Mutating a minibinder against a bacterial ATPase

The binder covered a patch of the ATPase where loops, strands and helices meet, with aromatic and aliphatic side chains in the middle and charged ones around the rim. All structures here were modeled, and the binding outcomes were predicted from those models, not measured.

Target sequence: MYDKVNWPERYDPMTSAIYALNDIDVKAPPEVVWKLLVDAENWSSYFPPEDQVKILGGELELALGTQYSRVTVGFPMSLRVTEHKPFNRLSWETFVDGDETGSSAYHGWVITPTDDGCHVLSEETQQGPFFLEELGRKNPGALYRYHQDWVERLARAAEAEAAPRPA

Starting binder, 88 residues: KKKYYFDDEDDDLSFEEKLKLIKEDAEEDFGDDESDDVINFLDMVDEVIDAAENGEYDDFETDYLNMFLLFLEYMLKQLKEKRERRKQ

Co-folded model of the target and the binder:
């Protein structure tokens, strides 16, 4: 029913060894979820494992072609935004810093309006020896569980932001 | 050298203790190696140990701690493989 990520051929789920799809209904407008997603330097305010985000090039939010770095659960990553359609789609390519084997991932978000707010979908494929040999085999399901925690916290943060609360 | 991550077995070591084991094993294997890669790895492990001692990971799920430990295991493997690629 809901639209999926627009996959570059290299990252197609049908040919990727590791694939996670997570989704959640959010009782908040698409615009509220979008604002939280593109405000990457503040992700740790609701999802602590995505820490030390630094947007490169002086931009305040993620935009098409934005490069940024982050420390995901303590390991450093470099990322580049590849799709940016306000209130609808945000995707990036990820490289593991220090990995000479070229392990990489593609992570996309799709936000679709619903009668009660929006539906948020998160999909990621991973390739290369680090992801396959270490995460996929030694901690199977970890990617799915990590992203489920992320979408749930994003949803709660968006719902809290959209709630009519008197000051 | 074996594995540092938590599994379903009775694992008595804390996250901090596992990080210190990684550091000790790395120092045993690479203590005389002054290459930038080794120095950067040991500095990263020290920073994580300091963060753990300050409680920054106390509320993390085991899955998250394992993602971290698995990354460090992988980096050690990479350092060992790089050293083995010496010229004849």
């Amino acid at each position: 029913m809901y639209d999926k990520v627009n996959w570059p051929e290299r990252y197609d789920p049908m040919t990727s060894a590791i694939y996670a799809l997570n989704d959640i209904d959010v009782k908040a407008p698409p615009e509220v979820v979008w604002k939280l997603l593109v405000d990457a330097e503040n992700w740790s305010s609701y999802f602590p494992p995505e820490d030390q985000v630094k947007i490169l090039g002086g931009e305040l939010e993620l935009a098409l072609g934005t490069q940024y770095s982050r420390v995901t659960v303590g390991f450093p990553m470099s990322l580049r935004v590849t799709e940016h359609k306000p209130f609808n789609r945000l995707s990036w390519e990820t490289f593991v810093d220090g990995d000479e084997t070229g392990s990489s991932a593609y992570h996309g978000w799709v936000i679709t309006p619903t009668d009660d707010g929006c539906h948020v979908l998160s999909e990621e494929t991973q390739q290369g020896p680090f992801f396959l040999e270490e995460l996929g085999r030694k901690n199977p399901g970890a990617l799915y569980r990590y992203h489920q925690d992320w979408v749930e916290r994003l949803a709660r943060a968006a719902e809290a932001e959209a709630a009519p609360r008197p000051a | 050298k074996k594995k540092y991550y938590f599994d379903d077995e009775d694992d008595d070591l804390s996250f901090e203790e596992k990080l210190k084991l990684i550091k000790e094993d790395a120092e045993e294997d690479f203590g005389d190696d002054e290459s930038d890669d080794v120095i950067n790895f040991l500095d990263m492990v020290d920073e994580v140990i300091d963060a753990a001692e300050n409680g920054e990971y106390d509320d993390f799920e085991t899955d998250y701690l394992n993602m971290f430990l698995l990354f460090l295991e992988y980096m050690l493997k990479q350092l060992k493989e790089k050293r083995e690629r010496r010229k004849q």

The starting binder relied mainly on its third helix and the loop before it. Each variant was built on the running best and compared with it. Mutated residues always belong to the binder, and the partners they touched belong to the target.

The first variant combined D63L, F68Y and L70R in helix 3. Asp63 had formed a salt bridge with Arg145, Phe68 had rested on Val73 and Gly74, and Leu70 on Leu135 and Lys138. The trio was predicted to diminish binding sharply, and no reliable placement emerged. Losing an ion pair and putting a positive charge near the target's Lys138 were both plausible costs.

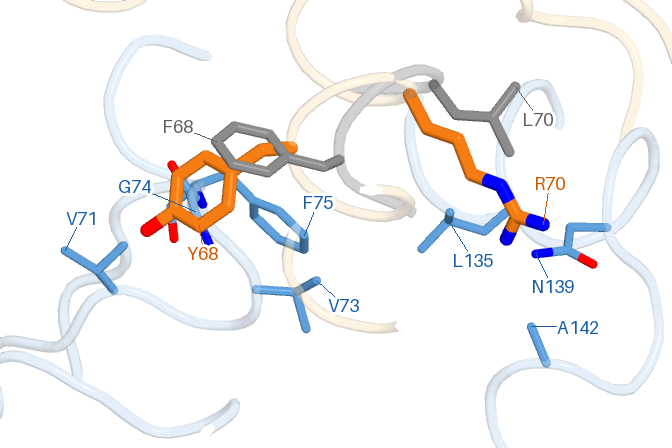
F68Y and L70R overlaid on the earlier pose, with old side chains gray, new ones orange and target residues, including Val73, Gly74 and Leu135, blue. Only one of the repeated predictions is pictured each time, with dashes for its possible hydrogen bonds; a bond that most other predictions lack is treated as absent in the text.

Next came L70I, F71W and K82Y. Leu70 had touched Leu135 and Lys138, Phe71 had sat among Phe75, Pro76, Val96 and Phe130, and Lys82 had paired with Glu100. This variant was expected to be a far weaker binder. Its pose was uncertain, so the blame could not be divided.

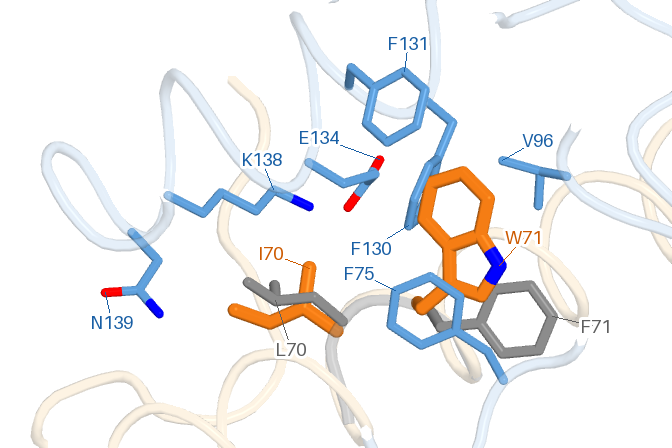
F71W and L70I overlaid on the earlier pose, near target Phe75, Phe130 and Lys138.

M67R replaced a helix 3 methionine lying against Phe75, Leu135 and Tyr146. The mutation was predicted to destabilize the complex severely. The model gave no dependable contacts, but burying a charge among those nonpolar side chains was probably costly.

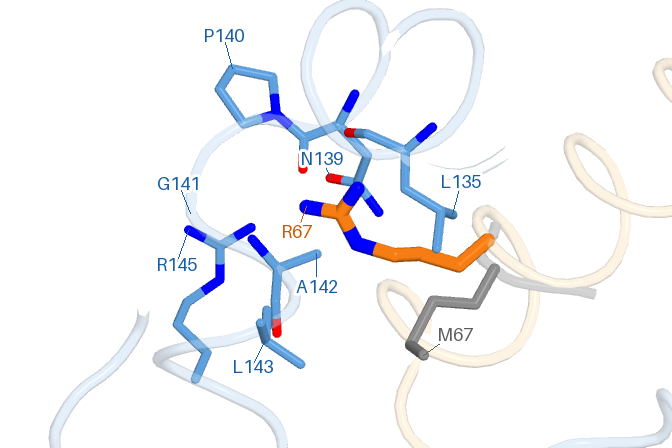
M67R overlaid on the earlier pose, near target Leu135, Ala142 and Arg145.

K77R changed a lysine, further along the helix, that had paired with Glu133. Predicted affinity stayed about the same, and the starting design remained the running best. The arginine paired with Glu134 instead and came close to the like-charged Lys138, apparently trading one salt bridge for another without net gain.

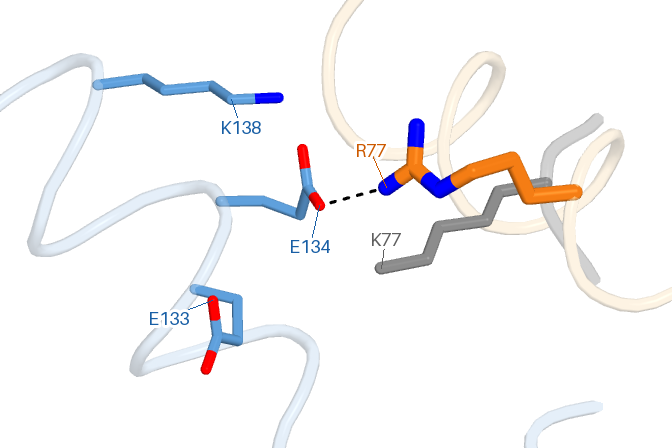
K77R with target Glu133, Glu134 and Lys138.

L70A and Q78N shortened two side chains. Leu70 had leaned on Leu135 and Lys138, while Gln78 had only grazed Thr101. The pair was expected to reduce affinity, and the binder's placement became doubtful. Alanine may have left a gap, though it was not tested alone.

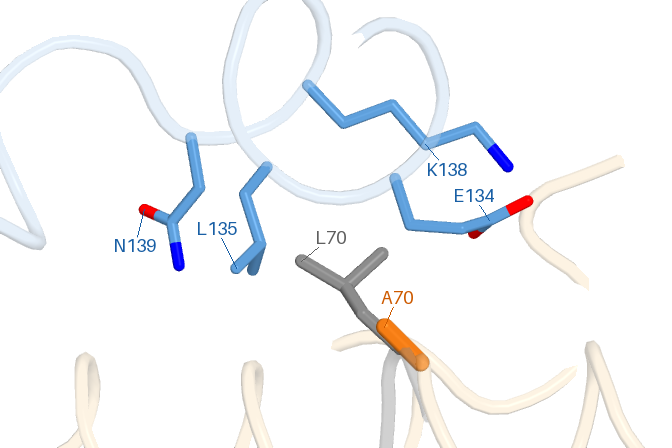
L70A with target Glu134, Leu135 and Lys138.

F60D was then paired with K77R. Phe60, in the loop before helix 3, had covered Pro48, Pro49 and Val73, and Lys77 had bridged to Glu133. The variant was inferior by the score and lacked a trustworthy pose. Since K77R alone had been neutral, suspicion fell on the aspartate, whose negative charge may not have suited this site.

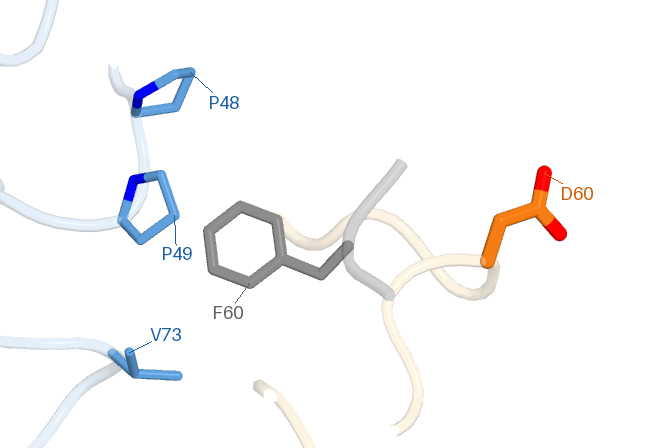
F60D overlaid on the earlier pose, beside target Pro48, Pro49 and Val73.

Y5W, D37Y and L70M spanned three parts of the binder. Tyr5, in the N-terminal loop, had brushed Lys138, Asp37 in helix 2 had no steady partner, and Leu70 had met Leu135 and Lys138. Together they were predicted to diminish binding. With the pose unresolved, the contacts offered no explanation.

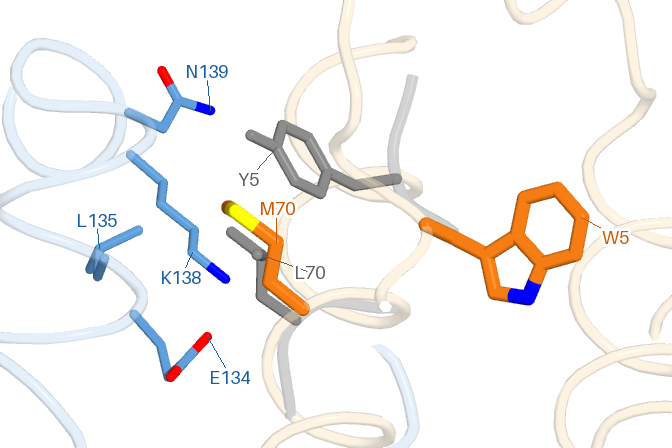
L70M and Y5W with target Glu134, Leu135 and Lys138.

Another variant carried Y5H, F71W and Y74K. Tyr5 had skimmed Lys138, and Phe71 had nestled against Phe75, Pro76, Val96 and Phe130. Tyr74 had hydrogen-bonded to Asp99 and Thr101 while lying on Phe130 and Glu134. A large reduction in affinity was expected, and the binder could not be placed reliably. Lysine may have been too polar a neighbor for the target's Phe130, but any of the three could have contributed.

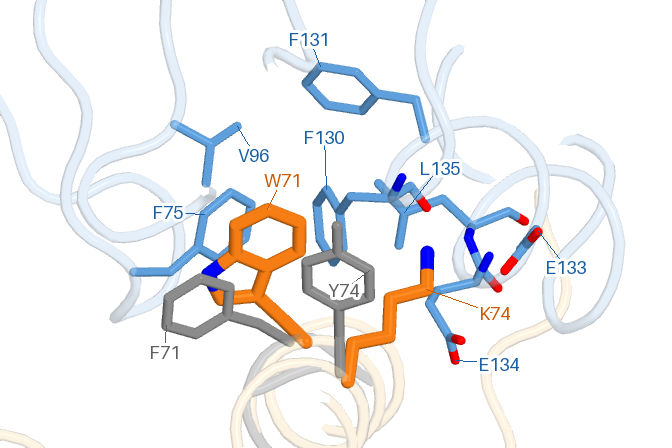
F71W and Y74K overlaid on the earlier pose, near target Phe75, Phe130 and Glu134.

F60R and Y74M replaced two aromatics. Phe60 had lain over Pro48, Pro49 and Val73, and Tyr74 had combined hydrogen bonds to Asp99 and Thr101 with contact on Phe130 and Glu134. The pair was predicted to boost binding, and both mutations were carried forward. Arg60 only grazed the old partners, while Met74 settled on Pro129, Phe130 and Glu134. Elsewhere, the binder's Met44 reached target Phe75 and its Asp63 hydrogen-bonded to Asn139, although Met67 lost Phe75 and Phe71 lost Pro76. The gain may have come from this resettling, and neither mutation could be credited alone.

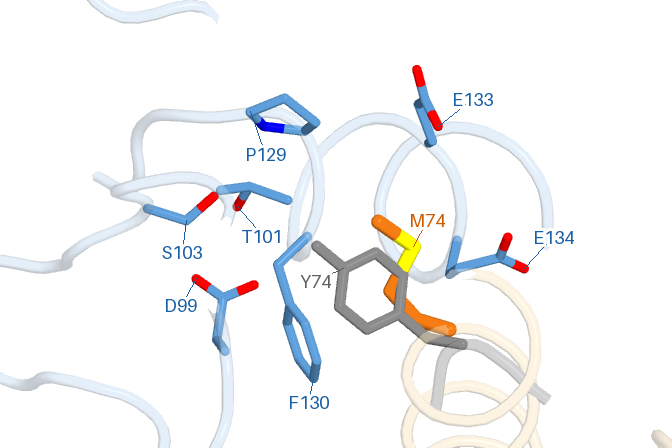
Y74M with target Asp99, Thr101, Pro129, Phe130 and Glu134.

On that background came F15Y, F71W and the reversion M74Y. Phe15 in helix 1 had no lasting target contact. Phe71 now touched Val73, Phe75, Met77, Phe130 and Leu135, and Met74 touched Pro129, Phe130 and Glu134. This variant was expected to be a stronger binder and became the running best. Trp71 kept the phenylalanine's partners and added Thr72 and Phe131, Tyr74 added Glu133, and Tyr15 stayed clear of the target. The binder's Arg60 gained a salt bridge to Asp149, while its Lys77 lost the one to Glu133. The larger indole plausibly filled the nonpolar pocket more completely. F71W had also appeared in two losing variants, so its effect either depended on context or had been masked by its companions.

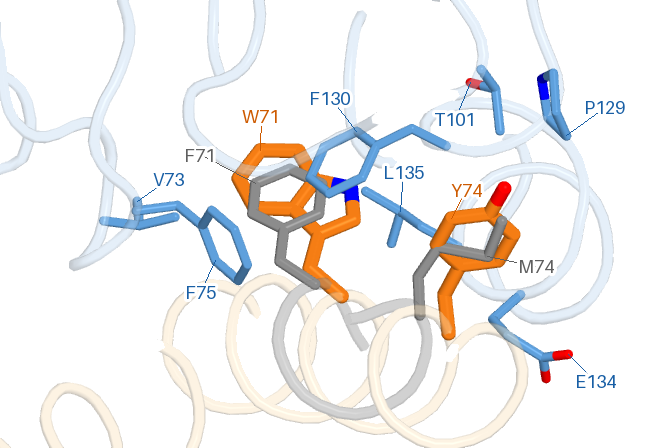
F71W and M74Y with target Val73, Phe75, Pro129, Phe130 and Leu135.

R60G and Q78N followed. Arg60 had paired with Asp149, close to the like-charged Arg153, and Gln78 had made glancing contact with Thr101. The mutations were predicted to destabilize the complex. Gly60 held no steady contact, and Asn78 merely brushed Asp99. Glycine may have loosened the loop as well as removing its contacts, though Q78N could have shared the blame.

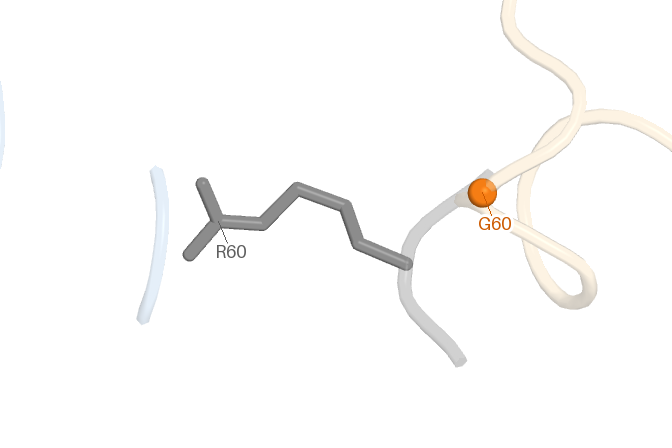
R60G, with the old binder overlaid on the new pose and no target residue close enough to draw.

F68L changed a helix 3 ring that had lain on Gly74 and Phe75. By the score, it was far inferior. Leucine still touched Val73 and Phe75, but no longer Gly74, and the binder's Met67 and Lys77 lost their contacts with Val73 and Glu134, respectively. A flat ring probably covered the backbone exposed at the target's glycine better than a branched side chain could.

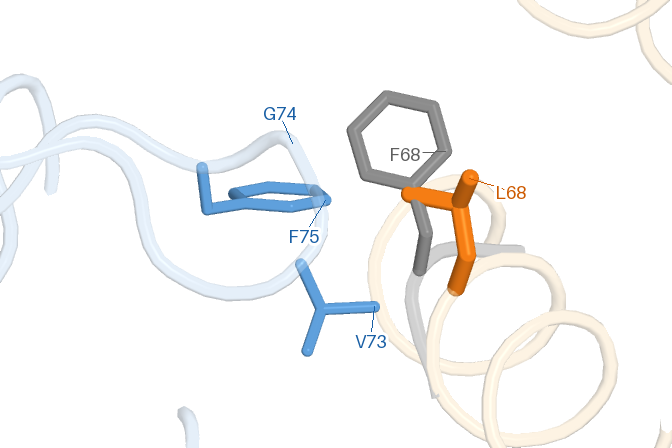
F68L with target Val73, Gly74 and Phe75.

E73H altered a helix 3 glutamate that had formed a salt bridge with Lys138 but also pressed against the like-charged Glu134. This single mutation was expected to enhance affinity greatly, and it joined the running best. His73 lay against Glu134 and hydrogen-bonded to it, and the binder's Tyr4 gained hydrogen bonds to Glu134 and Lys138. Turning a repulsion into a hydrogen bond apparently outweighed the lost ion pair. The binder's Arg60 also let go of Asp149, suggesting that this bridge was dispensable.

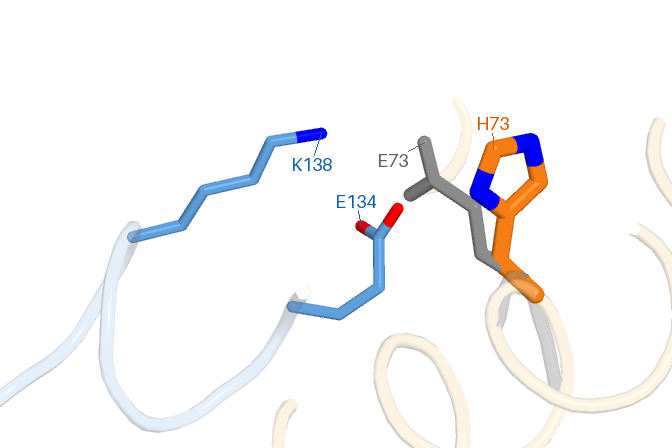
E73H with target Glu134 and Lys138.

M44I, D59E and W71Y were tried together. Met44 in helix 2 had touched Phase-adjacent Phe75, the loop residue Asp59 had no regular partner, and Trp71 had filled the pocket lined by Thr72, Val73, Phe75, Met77, Phe130, Phe131 and Leu135. Binding was predicted to diminish greatly. Neither Ile44 nor Glu59 held a target contact, and Tyr71 reached only Phe75, Val96 and Phe130. The binder's Tyr74 regained hydrogen bonds to Asp99 and Thr101, but its Tyr4 and Asp63 lost theirs to Glu134 and Asn139. Poorer coverage of the nonpolar center seemed the likeliest cause.

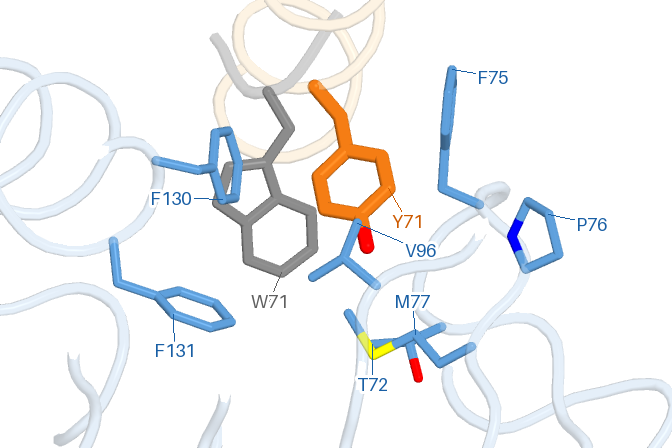
W71Y with target Thr72, Phe75, Met77, Val96, Phe130 and Phe131.

M67W and L72V changed two helix 3 residues. Met67 had fitted against Val73, Leu135 and Tyr146, and Leu72 against Phe75. The result was expected to be a much weaker binder, with no convincing pose. Tryptophan may have been too bulky where flexible methionine had fitted, and valine is both shorter than leucine and less comfortable in a helix.

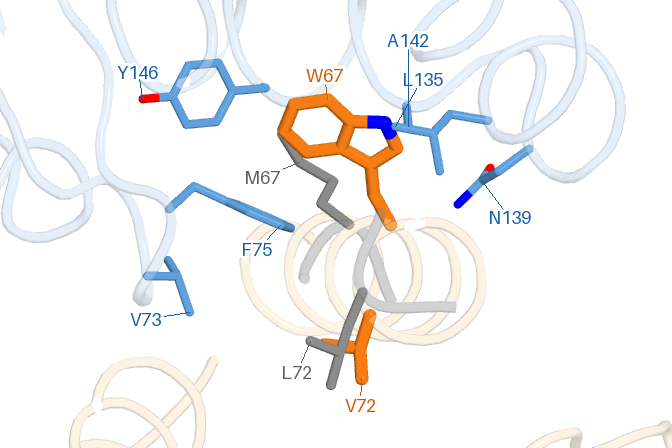
M67W and L72V with target Val73, Phe75, Leu135 and Tyr146.

Y5K replaced the loop tyrosine, which by now rested on Lys138. It was predicted to destabilize the complex markedly. Lys5 found no steady partner, and the binder's neighboring Tyr4 lost both hydrogen bonds, to Glu134 and Lys138. A ring can lie along a lysine's hydrocarbon stem, whereas a second positive charge may have pushed the loop away.

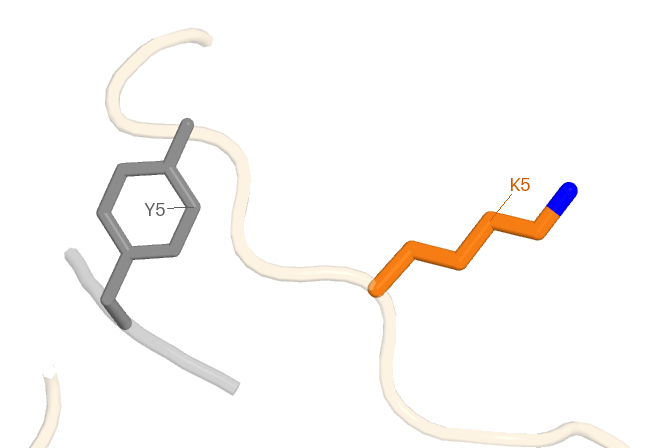
Y5K, with the old binder overlaid on the new pose and no target residue near enough to show.

D63N and Q78E swapped an acid for an amide and an amide for an acid. Asp63 had engaged Asn139 and Arg145, while Gln78 had scarcely met Thr101. A steep reduction in affinity was expected, and the pose was unreliable. Asparagine could not form a salt bridge with the target's Arg145, and the new glutamate may have been repelled by the target's Asp99 and Glu100.

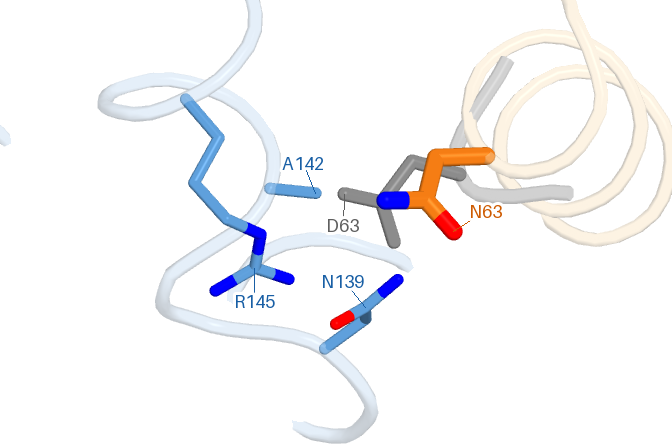
D63N overlaid on the earlier pose, near target Asn139, Ala142 and Arg145.

Y64W enlarged a helix 3 tyrosine that had touched Pro49, Val73 and Tyr146 and hydrogen-bonded to Asp149. The variant proved far inferior by the score and could not be positioned with confidence. Tryptophan lacks the hydroxyl and has a wider ring, so it probably spoiled the hydrogen bond, the fit or both.

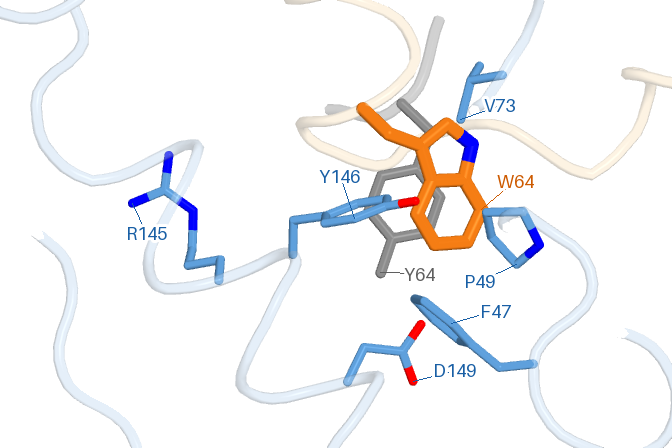
Y64W with target Pro49, Val73, Tyr146 and Asp149.

The best design overall was the E73H variant, which differed from the start by F15Y, F60R, F71W and E73H. It was expected to be a far stronger binder than the start, and its interface was modeled with confidence.

Final binder: KKKYYFDDEDDDLSYEEKLKLIKEDAEEDFGDDESDDVINFLDMVDEVIDAAENGEYDDRETDYLNMFLLWLHYMLKQLKEKRERRKQ

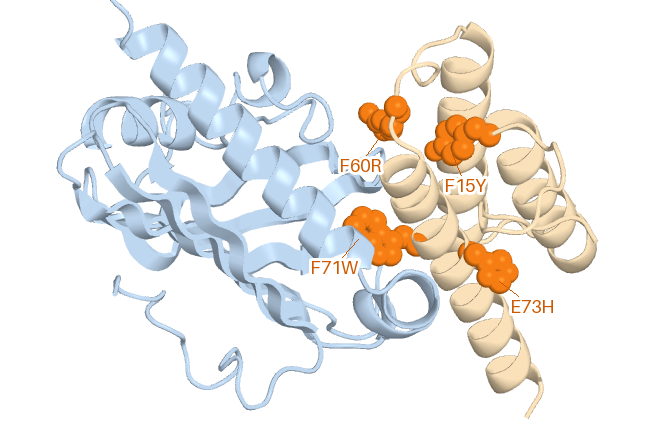
The whole final complex, with the target pale blue, the binder pale orange and side chains that differ from the start as orange spheres.

For this target, the predictions favored a nonpolar helix face centered on Val73, Phe75, Phe130 and Leu135. On the binder, that meant a large aromatic at 71, flexible methionine at 67, phenylalanine at 68 over target Gly74, and tyrosine at 64 reaching target Asp149. Leu70, Leu72, Tyr74 and Met44 completed the face, though none was tested alone. At the rim, the predictions favored a hydrogen-bonding histidine at 73 facing target Glu134, tyrosines at 4 and 5 beside target Lys138, and an acid at 63 for target Arg145. Binder position 77 accepted lysine or arginine on the starting design, and Arg60 ended up hydrogen-bonded to the backbone of target Val73. The predictions argued against a charge at 67, leucine at 68, tryptophan at 64, an acid at 73 beside target Glu134, and lysine at 5 beside target Lys138.